Client: What is the target, and where does the binder sit on it?

Consultant: It is a TrkA domain protein. The binder, a nanobody, covers a patch of strands and adjoining loops with many nonpolar side chains and some glutamates. Every structure and binding outcome here is computed rather than measured.

Client: The target sequence is: MSWPDTPEGASPEGRTGVLLVGTRGGDGPGEVLLRIRGGTETYRAYSEVPLPKGATVLVVEERPHRAVDVVAWTDPFPHS

The starting nanobody is: EVQLLESGGGEVQPGGSLRLSCAASGFTAIVPTLSWYRQAPGKQREWVSVIDILDYTSYAESVKGRFTISRDNAKNTLYLQMSSLRAEDTAVYYCVRTDYILIDGRVRKYTYWGQGTLVTVKP

Backbone model:
């Protein structure tokens, strides 16, 4: 009798983070700090628009080689 | 339910200007990316411009300096101000919205396209 493997840590998809290095949109990546696996890890971050250092972002897709696609993240329930 | 409706297309002389609008309805508050794409006759659909929720923008190289994307959150409307128009800008222009929704730790991407509005640049 064998048990299925326990999944390895969590995917970065769906996590939020803060840019340590701003992105340049189509001109190249920045760096995002993610809280993952009980700690923090840095990933290269790609976005459609240039986003500044310090921006809060949502990871929408993982790329190979410790990279992610991100979008700007805001409170989904703004003050209204 | 969810709708995107473009307007403002038409014929214009080279060097002219047009302002495209895209009215959105039926959407809820989520993290959207709003874009313009275009498709000229016999060519592949191409990206033109994008704006995010924080109003950061990006443009295709072929339109930088001539087109400006913007939006009015109070009117739930996306705009493309087009200036210094050229024959190669002739295309059907599409408003596109991409929403990201988190379900069970996975991000689901939903993409919505308008019907398009024709821009013709003629002598």
């Amino acid at each position: 009798m064998s048990w299925p493997d326990t999944p390895e840590g969590a995917s970065p998809e769906g996590r939020t983070g803060v840019l340590l290095v701003g992105t340049r949109g189509g001109d190249g990546p920045g760096e995002v700090l993610l809280r993952i696996r009980g700690g923090t890890e840095t990933y290269r971050a790609y976005s459609e628009v240039p986003l500044p250092k310090g921006a809060t972002v949502l990871v929408v897709e993982e790329r190979p080689h410790r990279a992610v696609d991100v979008v700007a993240w805001t409170d989904p329930f703004p003050h209204s | 339910e969810v709708q995107l409706l473009e307007s403002g297309g038409g014929e214009v002389q080279p060097g002219g200007s047009l302002r495209l609008s895209c009215a959105a309805s039926g959407f809820t508050a989520i993290v959207p990316t709003l874009s313009w794409y275009r498709q000229a006759p016999g060519k592949q659909r191409e990206w033109v411009s994008v704006i995010d929720i924080l109003d950061y923008t990006s443009y295709a190289e072929s339109v930088k300096g001539r087109f400006t994307i913007s939006r009015d959150n109070a009117k739930n409307t996306l705009y493309l101000q087009m200036s210094s128009l050229r024959a190669e800008d002739t295309a059907v222009y599409y408003c596109v919205r991409t929403d990201y929704i988190l379900i069970d730790g996975r991000v689901r991407k939903y993409t919505y396209w308008g019907q398009g509005t024709l821009v013709t640049v003629k002598p």

Numbering runs sequentially along each chain, not by an antibody scheme. As a first step, does V50L leave binding unchanged?

Consultant: No, predicted binding drops sharply. The binder's Val50, in CDR2, only grazes target Glu48 and Val49, and with leucine there is no reliable bound arrangement. The longer side chain may not fit, but that is an inference. Val50 stays.

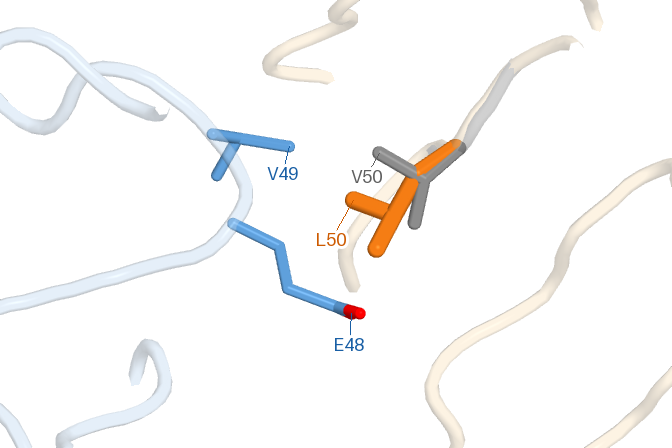
V50L laid onto the earlier pose near target Glu48 and Val49, with the old side chain gray, the new one orange and target residues blue. Throughout, dashed lines are the polar contacts of just the one model drawn; the description keeps to bonds found in a majority of the models.

Client: Estimate whether D52Y with Y56V improves, impairs or maintains binding.

Consultant: It likely impairs binding severely. In CDR2, Asp52 rests against target Val49, while Tyr56 spreads its ring over target Val49, Leu51 and Pro52. The variant cannot be placed with confidence. Added bulk at one position or a lost ring at the other could be responsible, and neither mutation is kept.

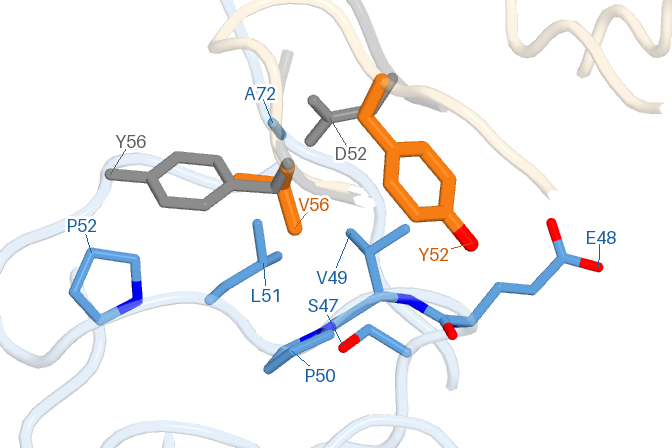
D52Y and Y56V laid onto the earlier pose, near target Val49, Leu51 and Pro52.

Client: Would you expect D52I with R106K to destabilise the complex?

Consultant: Yes, it is likely destabilised. Isoleucine removes the charge of Asp52 beside target Val49, while lysine keeps that of Arg106, a CDR3 residue that brushes target Glu13. No dependable pose emerges to show new contacts or separate the two effects. Both are dropped.

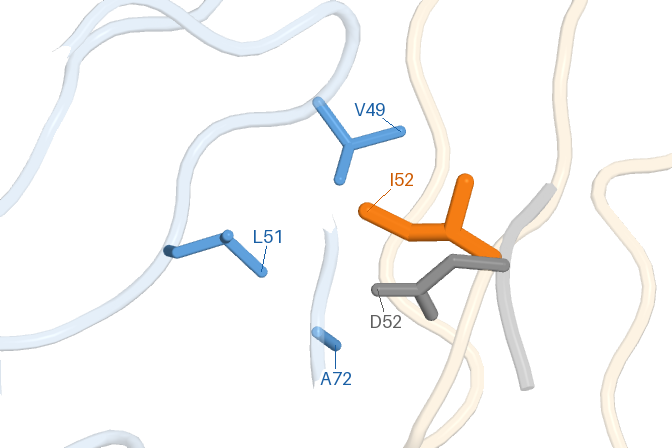
D52I laid onto the earlier pose, near target Val49, Leu51 and Ala72.

Client: Good or bad for binding: T98K?

Consultant: Good, by prediction. Thr98 in CDR3 has no steady contact with the target, whereas Lys98 forms a salt bridge with target Glu48. The long, positive side chain apparently reaches a carboxylate that threonine cannot. This becomes the best design so far.

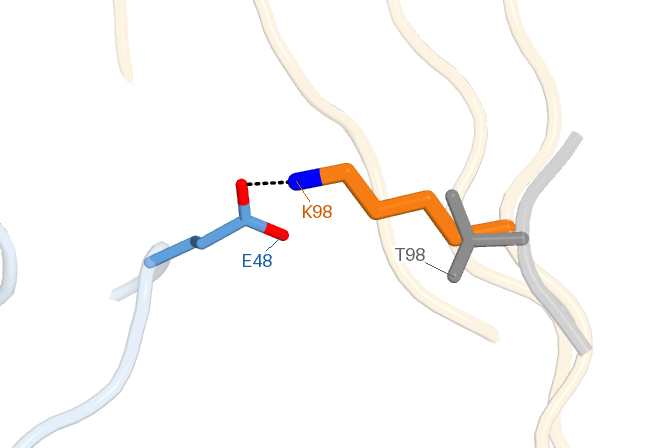
T98K with target Glu48.

Client: Does I30P leave binding unchanged?

Consultant: Yes, predicted binding is about the same. Ile30 in CDR1 lies against target Trp73, and proline gives up that contact, which suggests it contributes little. With no gain, the design keeps Ile30 at this step.

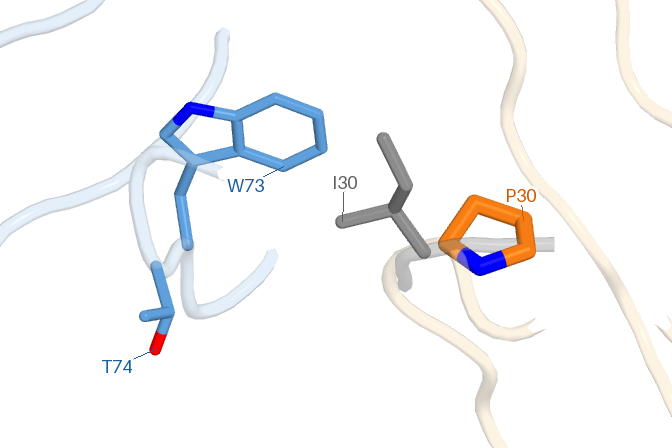
I30P with target Trp73 and Thr74.

Client: What is your estimate for Y56V with Y100L: improved, impaired or maintained?

Consultant: Likely much impaired. The binder's Val56 still meets target Val49 but loses Leu51 and Pro52. In CDR3, Tyr100 covers target Val60 and Val71, while leucine reaches only Val60. New contacts, from binder Pro32 to target Val71 and binder Leu102 to target Leu58 and Trp73, do not compensate. Broad rings seem to suit these nonpolar patches, though the share of each is unknown. Both tyrosines stay.

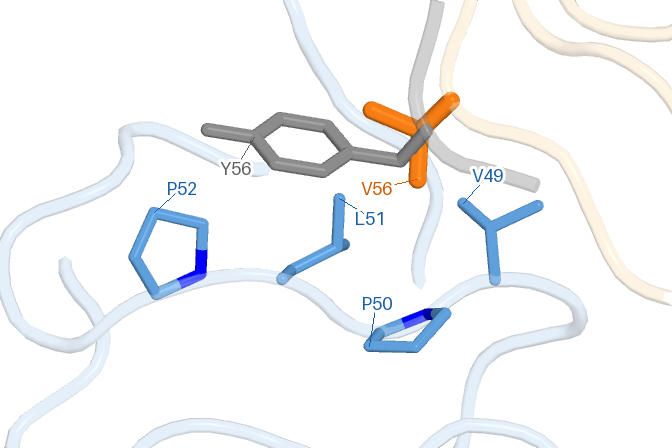
Y56V with target Val49, Pro50, Leu51 and Pro52.

Client: Would you expect D52A with K98T to destabilise the complex?

Consultant: Yes, the modelled complex is less stable. Returning to Thr98 removes the salt bridge with target Glu48, and Ala52 trades packing against target Val49 for a faint touch on Ala72. That target alanine also loses binder Leu54 and gains Tyr56. Since lysine helps on its own, its loss probably explains at least part of the decline. Asp52 and Lys98 remain.

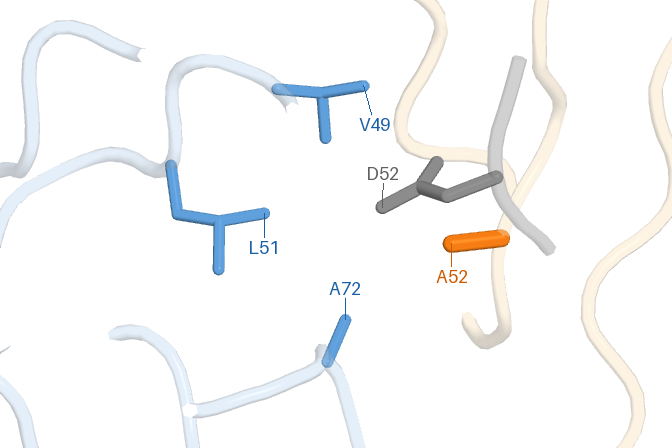
D52A with target Val49, Leu51 and Ala72.

Client: Good or bad for binding: I30P together with V31N?

Consultant: Good, the predictions say. In CDR1, Pro30 again lets go of target Trp73. Val31 touches target Val71 and Trp73, and Asn31 keeps only Trp73, while binder Ile53 gains contact with target Thr74. Because I30P alone is neutral, the benefit probably comes from asparagine, by itself or with proline, perhaps through a shift in how the loops sit. Both join Lys98 in the best design so far.

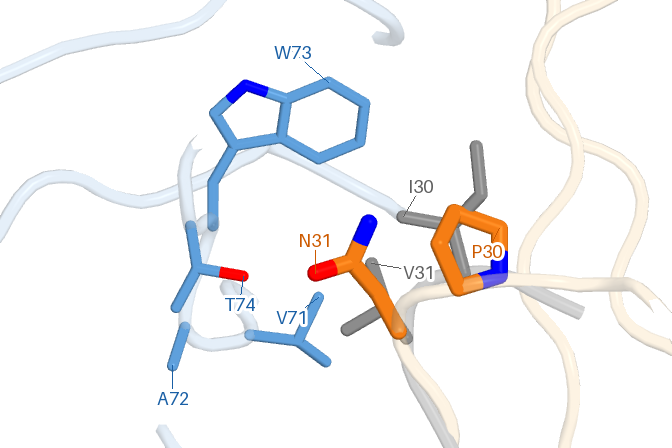
V31N and I30P with target Val71, Ala72, Trp73 and Thr74.

Client: Does D104G leave binding unchanged?

Consultant: No, computed binding falls steeply. Asp104 in CDR3 has no lasting contact with the target, yet the glycine variant has no convincing bound position. Contacts do not explain this; glycine may make the loop too flexible. Asp104 stays.

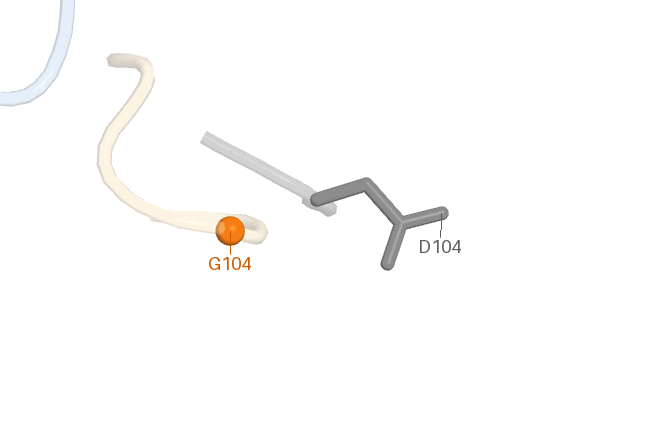
D104G laid onto the earlier pose, with no target residue close enough to draw.

Client: Estimate whether D52N with L102A improves, impairs or maintains binding.

Consultant: It likely impairs binding greatly. Where Asp52 sits against target Val49, neutral Asn52 only skims Val49, Leu51 and Ala72. In CDR3, shortening Leu102 to alanine leaves little contact with target Gly14, and binder Val50 also loses its packing against target Glu48. The interface seems to loosen in both loops, so neither mutation takes sole blame. Both are discarded.

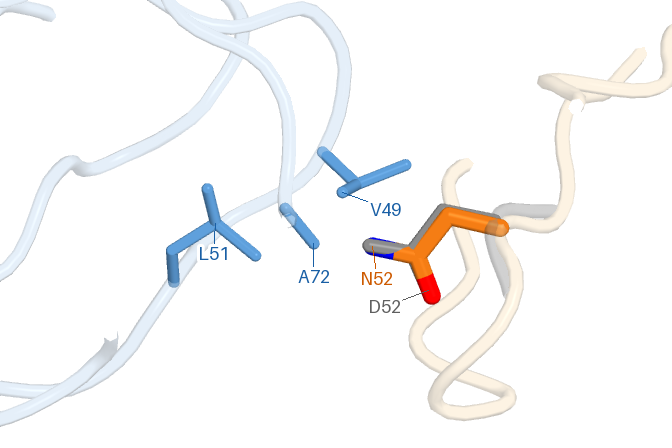
D52N with target Val49, Leu51 and Ala72.

Client: Would you expect P32N with T33L to destabilise the complex?

Consultant: No, it is likely stabilised. In CDR1, neither Pro32 nor Asn32 makes a steady target contact, and Leu33 replaces threonine's hydrogen bond to target Glu48 with packing against that residue. CDR3 gains too: Leu102 meets target Trp73, Val107 meets target Leu58, and Lys109 forms a salt bridge with target Glu61. The pair may let CDR3 settle more closely, though neither can be credited alone. Both enter the best design so far.

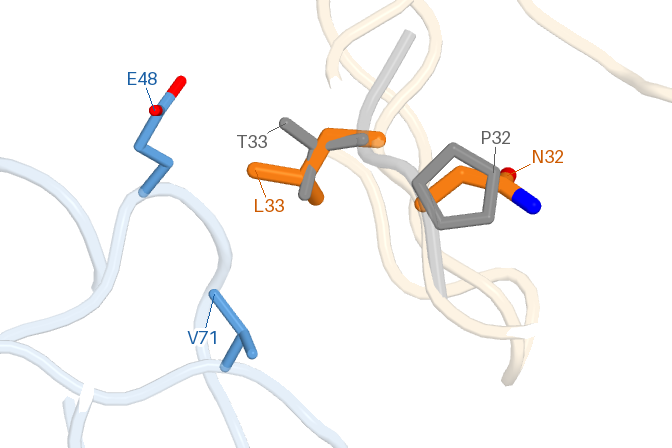
T33L and P32N with target Glu48 and Val71.

Client: Good or bad for binding: I53L with T57W?

Consultant: Bad, as modelled. Ile53 in CDR2 fits against target Ala72, Trp73 and Thr74, whereas leucine retains only Ala72. Trp57, despite its size, merely brushes target Val49 and Pro50, as threonine does. Binder Ser58 loses target Val49, while binder Leu102 gains target Leu58. The altered branching at position 53 is a plausible cause, but tryptophan may contribute. Neither is kept.

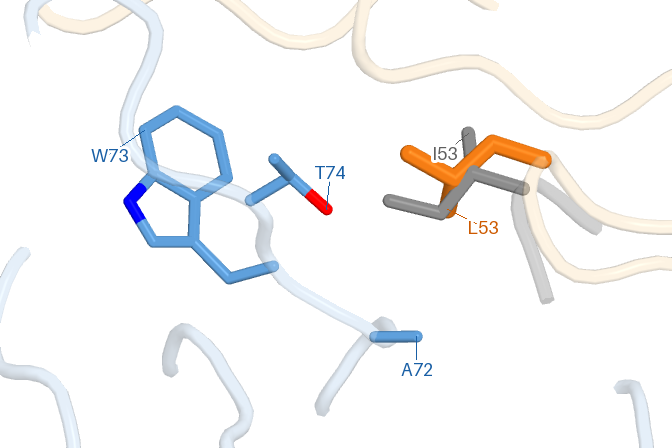
I53L with target Ala72, Trp73 and Thr74.

Client: Does N31V with N32P leave binding unchanged?

Consultant: No, predicted binding goes far down. In the best design so far, Asn31 lies against target Trp73 and Thr74 and hydrogen-bonds to the Thr74 backbone. Valine's side chain cannot make that bond and holds no steady contact; position 32 has none either way. Binder Pro30, Leu102 and Val107 also lose target Pro76, Trp73 and Leu58, respectively. This suggests that Leu33 alone cannot sustain the closer CDR3 packing. Both asparagines stay.

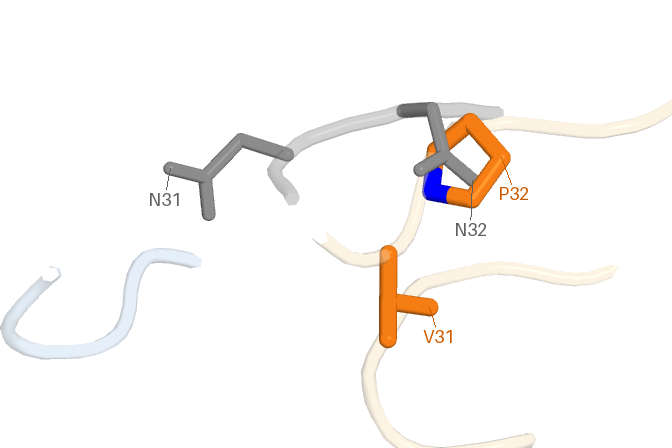
N31V and N32P, with the old binder laid onto the new pose and no target residue close enough to draw.

Client: Would G105L improve, impair or maintain binding?

Consultant: It likely impairs binding heavily. Gly105 in CDR3 lightly touches target Glu13 and Gly14, and the leucine variant yields no trustworthy pose. The loop may lack room for a side chain, or need backbone angles that favor glycine. Gly105 stays.

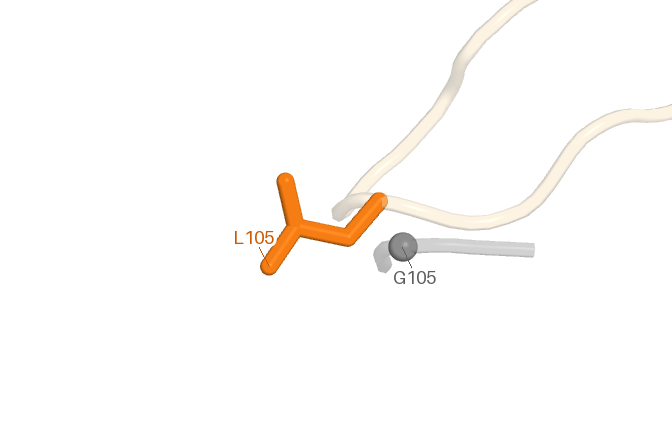
G105L laid onto the earlier pose, with no target residue near enough to show.

Client: Would you expect G105S to destabilise the complex?

Consultant: Yes, it is likely destabilised by a wide margin. Glycine's light contact with target Glu13 and Gly14 again gives way to an uncertain placement. Since even small serine fails, backbone shape seems a better explanation than bulk alone. Glycine is retained.

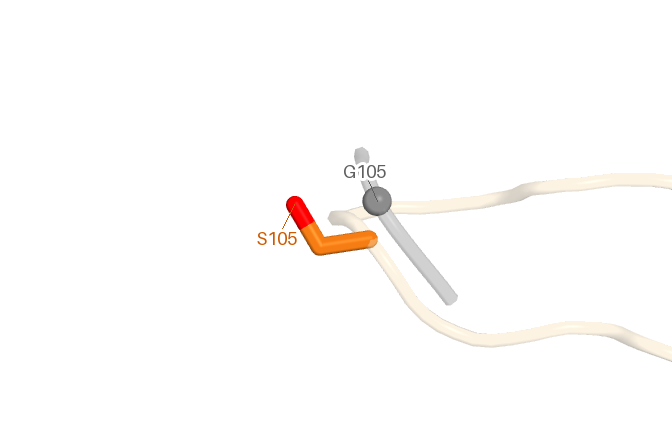
G105S laid onto the earlier pose, with no target residue within drawing distance.

Client: Good or bad for binding: L33V with L102T?

Consultant: Bad, according to the predictions. Leu33 presses against target Glu48, but the shorter valine hardly reaches Glu48 or Val71. Leu102 covers target Gly14 and Trp73, while the smaller, polar threonine only grazes Gly14 and Leu58. Binder Ser58 loses target Val49, and the bridge from Lys109 to target Glu61 disappears. Nonpolar reach probably matters at one or both positions, and both leucines stay.

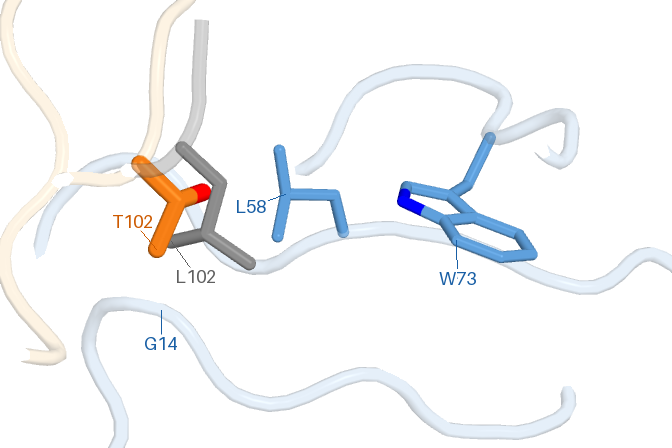
L102T with target Gly14, Leu58 and Trp73.

Client: Does I53V leave binding unchanged?

Consultant: No, binding is expected to go down. One carbon shorter than isoleucine, Val53 loses target Trp73 and scarcely meets Ala72 and Thr74. Binder Asn31 gains a hydrogen bond to target Thr74, but Lys109 loses its bridge to target Glu61. As a single mutation, this supports the idea that isoleucine's full length is needed to fill the spot. Ile53 stays.

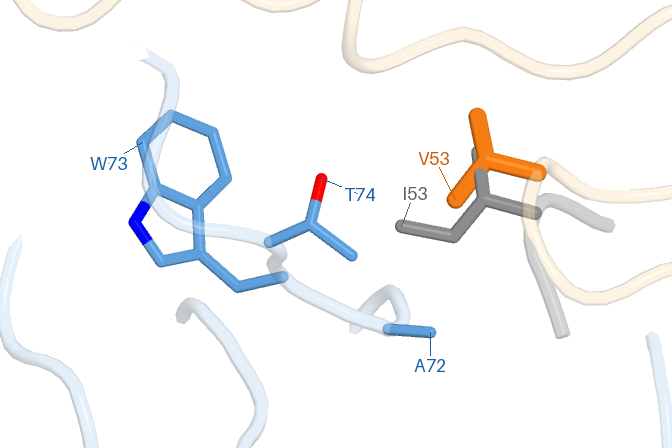
I53V with target Ala72, Trp73 and Thr74.

Client: Which design comes out best overall?

Consultant: The one carrying I30P, V31N, P32N, T33L and T98K. It is predicted to bind far better than the start, with a confidently modelled interface. Its sequence is: EVQLLESGGGEVQPGGSLRLSCAASGFTAPNNLLSWYRQAPGKQREWVSVIDILDYTSYAESVKGRFTISRDNAKNTLYLQMSSLRAEDTAVYYCVRKDYILIDGRVRKYTYWGQGTLVTVKP

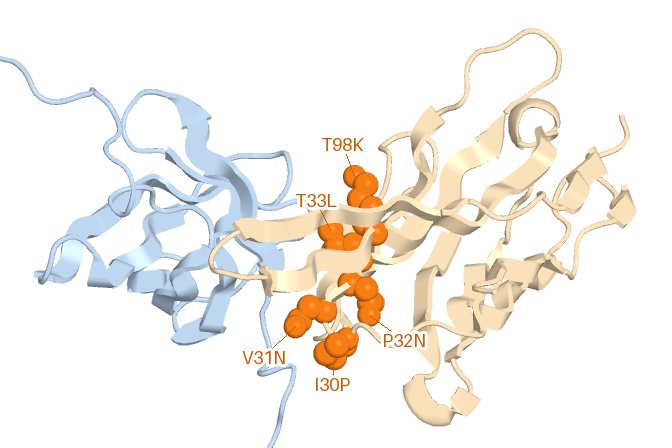
The whole final complex, with the target pale blue, the binder pale orange and side chains that differ from the start as orange spheres.

Client: What does this target want from a binder?

Consultant: The predictions favor broad nonpolar packing supported by complementary charges. They favor aromatic rings at binder position 56, over target Val49, Leu51 and Pro52, and at position 100, over target Val60 and Val71. Isoleucine suits position 53, against target Ala72 to Thr74, and leucines suit position 33, against target Glu48, and position 102, against target Gly14 and Trp73. Binder Val107 adds packing and a backbone hydrogen bond to target Glu13.

Among polar residues, they favor Lys98 paired with target Glu48, Lys109 paired with target Glu61, and a CDR1 in which Asn31 reaches the backbone of target Thr74.

They disfavor shrinking the binder's packing residues, enlarging Val50 to leucine, or restoring Val31 and Pro32 together. Every variant replacing binder Asp52 also fares worse, though that evidence, like that for the tyrosines and leucines, comes only from paired mutations. Finally, they favor leaving Asp104 and Gly105 in CDR3 alone: residues that hardly meet the target may still shape the loop that does.